# Side-chain chemistry at a minibinder's interface with a ribbon-helix-helix protein

The target was a bacterial protein containing a ribbon-helix-helix domain.

Target sequence: MSKTIERVQTGIRIEKRLLKVLKGLAEHLDMSVGDLIEGIALHSFENQPPFSKETLAKIEQLKSVYDLELSAQDSHTFKEPDGGGDL

Starting minibinder, 91 residues: SEGMRKERIKEVKAFYKENKGIMKPDAVELAEGILNAIDVLEAKLEAATEAGDEAKIKKYKKMIAGLLQFALELIEQNIAKYEAAMAEKNQ

The site on the target was mostly helical. One stretch supplied Lys20, Gly24, Glu27 and His28, and another supplied Lys58, Gln61, Leu62, Ser64, Val65 and Tyr66, with Asp30 and Asp67 in loops. The binder faced it with helices 2 and 3.

All structures and outcomes here are a model's predictions, plausible but unverified by experiment. Each mutant was built on the best design so far and compared with it.

## 1. A27K+F70S

For A27K+F70S, the predicted binding verdict was strongly unfavorable. Binder Ala27, on helix 2, had rested against target Glu27, while Phe70, on helix 3, had nestled among target His28, Lys58, Gln61 and Leu62. The mutant could not be placed reliably on the target. Losing the aromatic ring, crowding the alanine's space, or both could have been responsible.

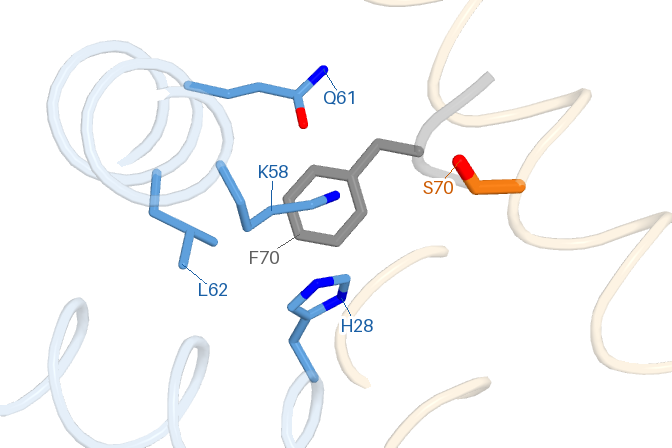
F70S beside target His28, Lys58, Gln61 and Leu62, with the old side chain gray, the new one orange and target residues blue. These views use one predicted model apiece and draw its polar contacts as dashes; the discussion ignores those that don't recur across predictions.

## 2. E29M

With E29M in place, predicted binding stayed about level. Binder Glu29, on helix 2, had formed a salt bridge with target Lys20, whereas methionine only grazed target Tyr66. The bridge apparently added little here, as is common when water competes for the charges. The mutation was not kept.

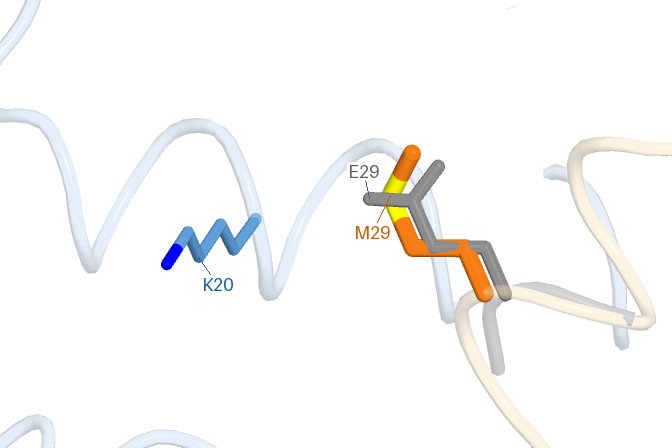
E29M beside target Lys20.

## 3. L30F+F70Q

The affinity prediction for L30F+F70Q was a steep decline from the best design so far. Binder Leu30, on helix 2, had fitted against target Gly24, Glu27 and Tyr66. Phenylalanine added bulk there, while glutamine replaced the binder's Phe70 ring with a polar group. No dependable bound structure emerged, and the two effects could not be separated.

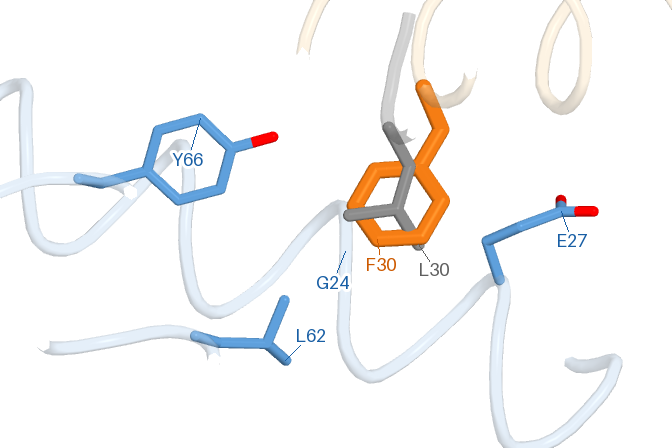
L30F beside target Gly24, Glu27, Leu62 and Tyr66.

## 4. A37M+L67P

For A37M+L67P, the computed verdict on binding was very unfavorable. Binder Ala37, on helix 2, had touched target Val65, and Leu67, on helix 3, had lain against target Gln61. The mutant's placement was uncertain. Proline lacks the backbone hydrogen that a helix needs and may have distorted helix 3, although the larger methionine could also have contributed.

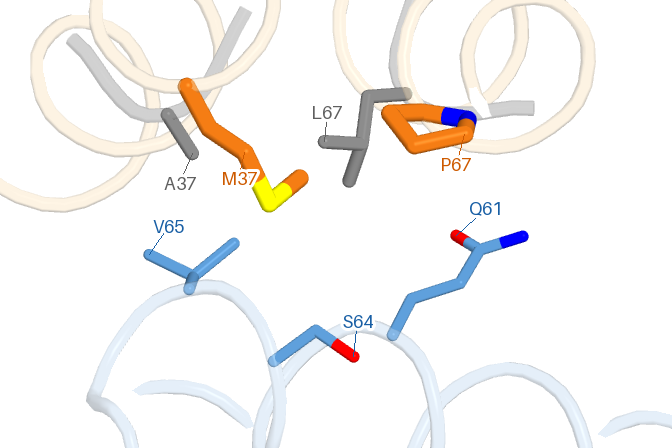
A37M+L67P beside target Gln61, Ser64 and Val65.

## 5. L30Y+E73A

With L30Y+E73A in place, expected binding fell sharply. Tyrosine put a large ring where binder Leu30 had met target Gly24, Glu27 and Tyr66. On helix 3, alanine removed the charge with which Glu73 had paired with target Lys58. Either change might have hurt, and the model gave no trustworthy complex to inspect.

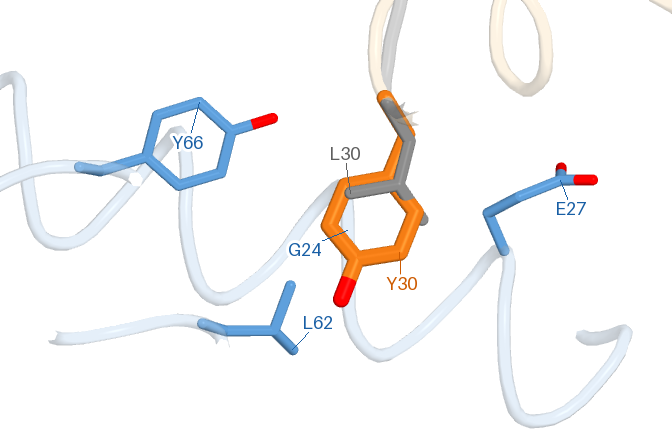
L30Y, laid onto the earlier design's pose, beside target Gly24, Glu27, Leu62 and Tyr66.

## 6. N19F+F70L

Modelled affinity for N19F+F70L declined from the best design so far. Binder Asn19, on helix 1, had made no lasting contact with the target, and the mutant's bound arrangement was unresolved. Leucine kept position 70 hydrophobic but perhaps covered the surface around target Leu62 less well than a flat ring. An effect of N19F could not be excluded.

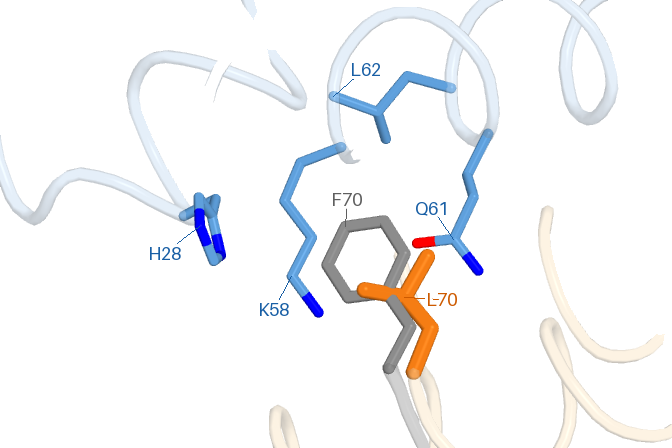
F70L beside target His28, Lys58, Gln61 and Leu62.

## 7. A43E+N78H

For A43E+N78H, the predicted binding verdict was neutral. Binder position 43, on helix 2, engaged the target in neither form. On helix 3, histidine preserved Asn78's hydrogen bond to target Glu27, suggesting that one polar group could stand in for another. Binder Lys81 stopped packing against target Asp30. The starting design remained the best so far.

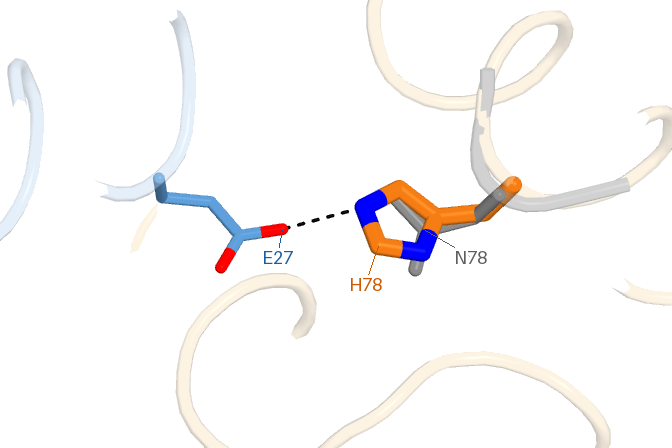
N78H beside target Glu27.

## 8. D26N+Q77K

With D26N+Q77K in place, predicted binding rose. Binder Asp26, on helix 2, had held a negative charge near target Glu27, which the neutral asparagine merely brushed. On helix 3, Gln77 had scarcely reached target His28, but lysine hydrogen-bonded to that residue's backbone and lay against target Asp30 in a salt bridge.

Elsewhere, binder Glu29 gained a bridge to target Lys23 and binder Leu67 met target Val65, while binder Lys81 lost its packing against Asp30. Both mutations plausibly suited this acidic patch, though neither was tested alone. Both were carried forward.

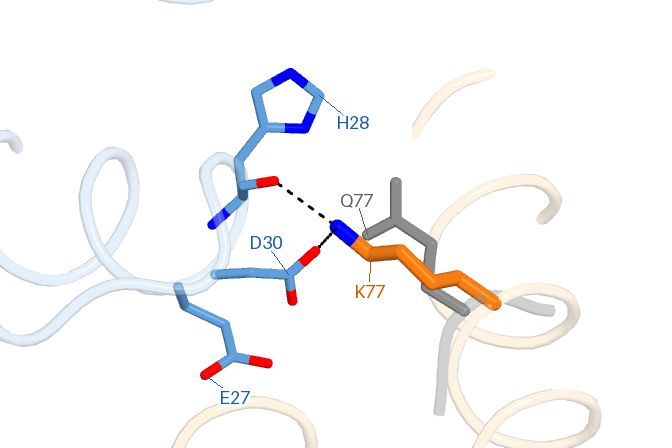
Q77K beside target Glu27, His28 and Asp30.

## 9. N26V

The affinity prediction for N26V was a decline from the best design so far. Valine leaned on target Lys23 and Glu27, making more contact than asparagine had. Other contacts shifted: binder Leu30 traded target Glu27 for Leu62, binder Ile34 replaced Leu67 against target Val65, and binder Asn78 gained a hydrogen bond to Glu27, while the bridge to Lys23 disappeared. A polar residue may have suited these charged surroundings better, so Asn26 stayed.

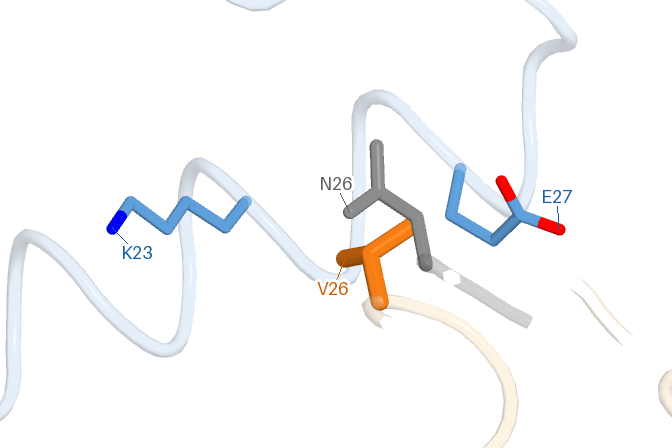
N26V beside target Lys23 and Glu27.

## 10. M4R

For M4R, the modelled binding verdict was neutral. Neither methionine nor arginine at this position on binder helix 1 made persistent contact with the target, which probably explained why the added charge mattered so little. Met4 was retained.

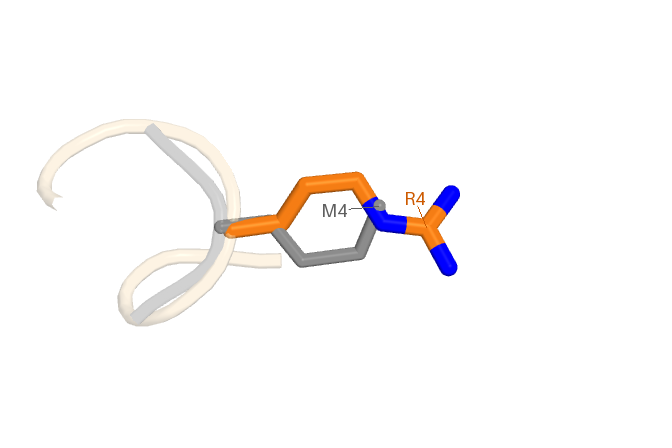
M4R, with no target residue close enough to draw.

## 11. N26S+A37K

With N26S+A37K in place, computed binding rose. Where binder Asn26 had only skimmed target Glu27, serine formed a hydrogen bond. Further along helix 2, Lys37 kept alanine's contact with target Val65, lay against target Ser64 and hydrogen-bonded to its backbone, and reached target Asp67 with a salt bridge.

These additions apparently outweighed the loss of binder Glu29's bridge to target Lys23, though each mutation's share was unknown. This mutant became the best design so far.

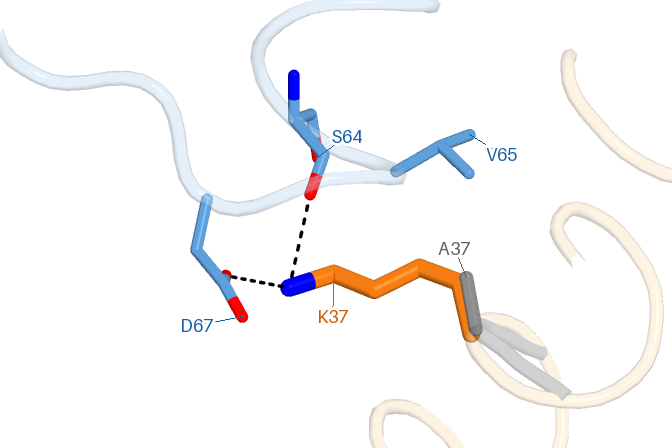
A37K beside target Ser64, Val65 and Asp67.

## 12. E29Y+L30S

Expected affinity for E29Y+L30S declined from the best design so far. Binder Tyr29 gave up the salt bridge to target Lys20 and only grazed that residue and Tyr66. Binder Ser30 made glancing contact with target Gly24, Glu27 and Tyr66, whereas leucine had packed against the first two. Since E29M had been tolerated in an earlier design, the lost leucine was the likelier cause.

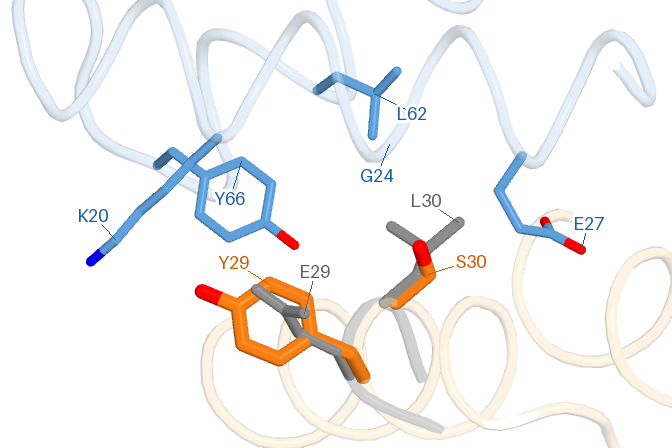
E29Y+L30S beside target Lys20, Gly24, Glu27, Leu62 and Tyr66.

## 13. L30Y+F70W

For L30Y+F70W, the predicted binding verdict was strongly unfavorable. Binder Tyr30 kept leucine's partners, added target Lys23 and Tyr66, and hydrogen-bonded to the latter. Binder Trp70 held target Lys58 and Leu62 but lost Gln61.

Despite some gains elsewhere, the binder lost Ala27's packing against target Glu27, Glu29's bridge to target Lys20 and Lys37's hydrogen bond to target Ser64. The larger rings may have made their own contacts at the expense of the overall fit.

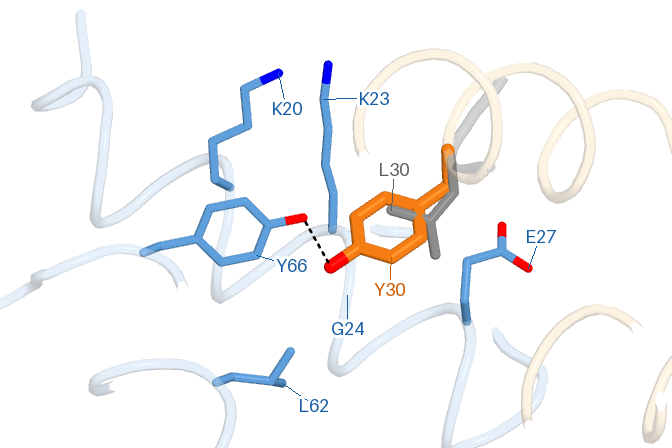
L30Y, with the old binder laid onto the new pose, beside target Lys20, Lys23, Gly24, Glu27, Leu62 and Tyr66.

## 14. L30V+K81E

With L30V+K81E in place, modelled binding fell. The binder's shorter Val30 still met target Glu27 but no longer covered Gly24. On helix 3, Lys81's salt bridge to target Asp30 gave way to two neighboring negative charges. Poorer packing and repulsion were both reasonable explanations.

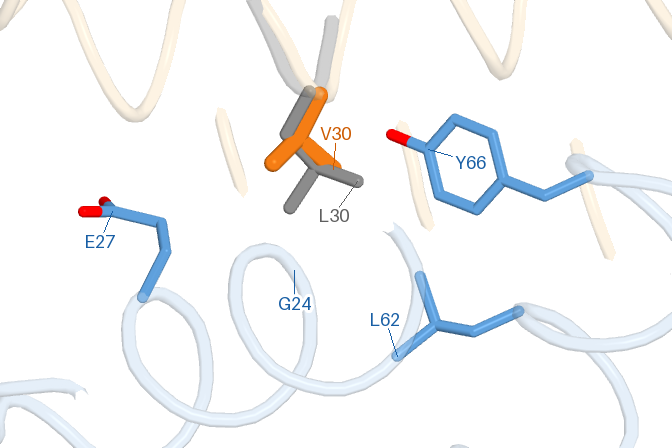
L30V beside target Gly24, Glu27, Leu62 and Tyr66.

## 15. L72K

The affinity prediction for L72K showed no real departure from the best design so far. Although binder position 72 lay on helix 3 next to interface residues, neither leucine nor lysine consistently touched the target. Successive side chains on a helix point about 100 degrees apart, so neighbors can have very different roles. The mutation was not adopted.

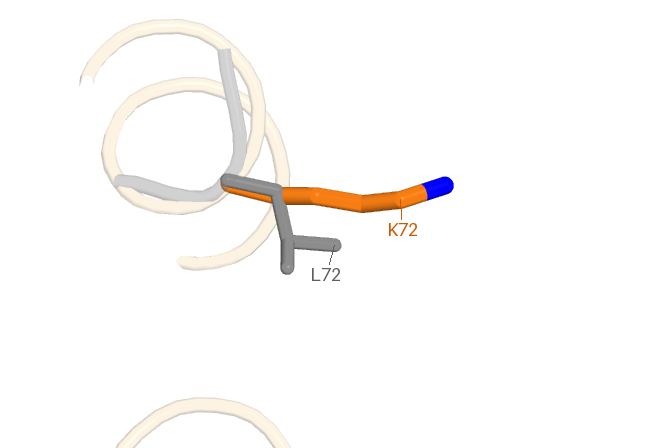
L72K, with no target residue near enough to show.

## 16. F70D+N78H

For F70D+N78H, the computed binding verdict was heavily unfavorable. Binder Asp70 hardly reached target Lys58 and Gln61 and lost Leu62, while His78 hydrogen-bonded to target Glu27, which Asn78 had only brushed in this design. Binder Ala27, Lys37 and Gly66 also lost contacts. N78H had appeared in a neutral mutant, so suspicion fell mainly on replacing the hydrophobic ring with a short, charged group.

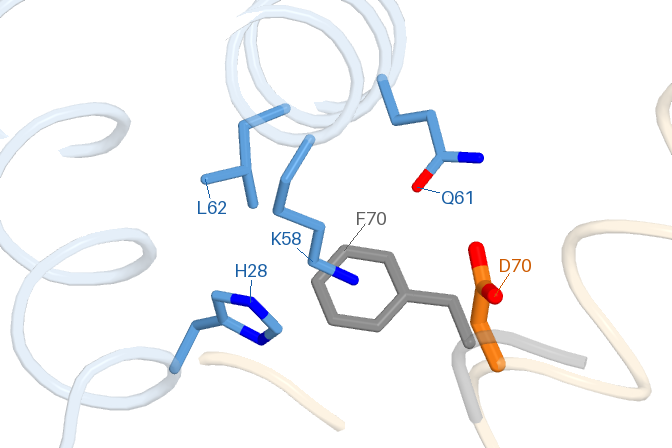
F70D beside target His28, Lys58, Gln61 and Leu62.

## 17. G33D

With G33D in place, predicted binding rose. Binder Gly33, on helix 2, had no side chain and made only faint contact with target Val65 and Tyr66. Aspartate formed a salt bridge with target Lys20 and both touched and hydrogen-bonded to Tyr66. Its carboxylate seemed to fill unused space within reach of two complementary partners. The mutation was carried forward.

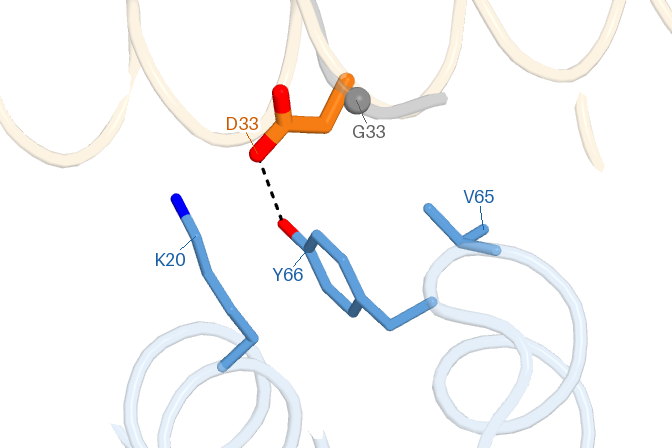
G33D beside target Lys20, Val65 and Tyr66.

## 18. E29D+I34H

Modelled affinity for E29D+I34H dropped far below that of the best design so far. The binder's shorter Asp29 no longer reached target Lys20. Also on helix 2, Ile34 had just grazed target Val65, whereas histidine pressed against target Tyr66 and formed hydrogen bonds with it.

Although some packing appeared elsewhere, binder Asp33 lost its hold on Tyr66 and binder Ala27 left target Glu27. Histidine may have displaced a better arrangement, but its effect was not isolated. Neither mutation was kept.

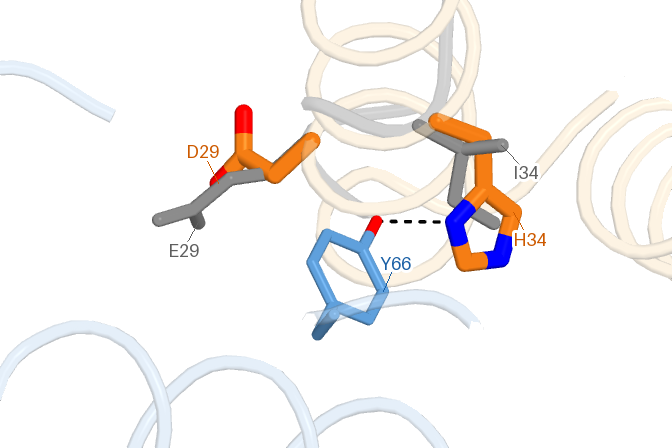
E29D+I34H, with the old binder laid onto the new pose, beside target Tyr66.

## The best design and what the target wanted

The best design overall was mutant 17, which carried D26S+G33D+A37K+Q77K relative to the start. It was predicted to bind far better than the starting design, and its interface was modelled with confidence.

Final sequence: SEGMRKERIKEVKAFYKENKGIMKPSAVELAEDILNKIDVLEAKLEAATEAGDEAKIKKYKKMIAGLLQFALELIEKNIAKYEAAMAEKNQ

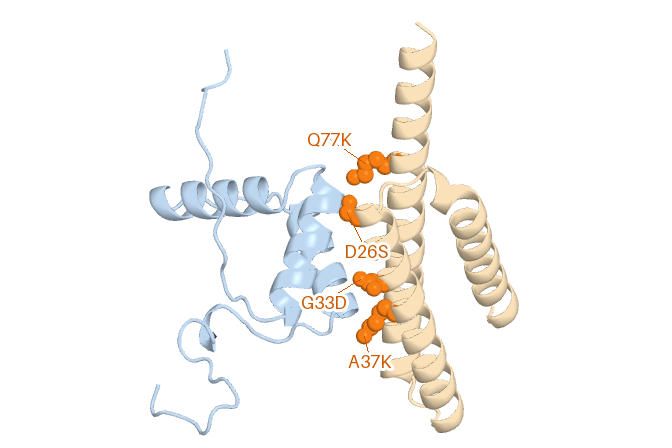
The whole final complex, with the target pale blue, the binder pale orange and side chains that differ from the start as orange spheres.

The predictions favored a hydrophobic center of closely matched size, with binder Leu30 against target Gly24 and Glu27, and binder Phe70 against target Lys58, Gln61 and Leu62. Every mutant that changed either ranked lower, although each carried two mutations. Binder Ala27 and Leu67 added packing, and Gly66 made a backbone hydrogen bond with target Gln61.

Around that center, the predictions favored complementary polar groups on the binder: a small hydrogen-bond donor at 26 for target Glu27, an aspartate at 33 for target Lys20 and Tyr66, and lysines at 37 and 77 for target Asp67 and Asp30, respectively. Binder Lys24, Glu29, Glu73 and Lys81 supplied further salt bridges. The changes tried at noncontacting positions 4, 43 and 72 made little apparent difference.

The predictions argued against shrinking or enlarging the central side chains, placing acids beside target Glu27 or Asp30, and putting valine at binder position 26. Proline within helix 3 and histidine at 34 were also suspect. Extra contacts did not ensure better predicted binding, particularly when they came at the cost of existing ones.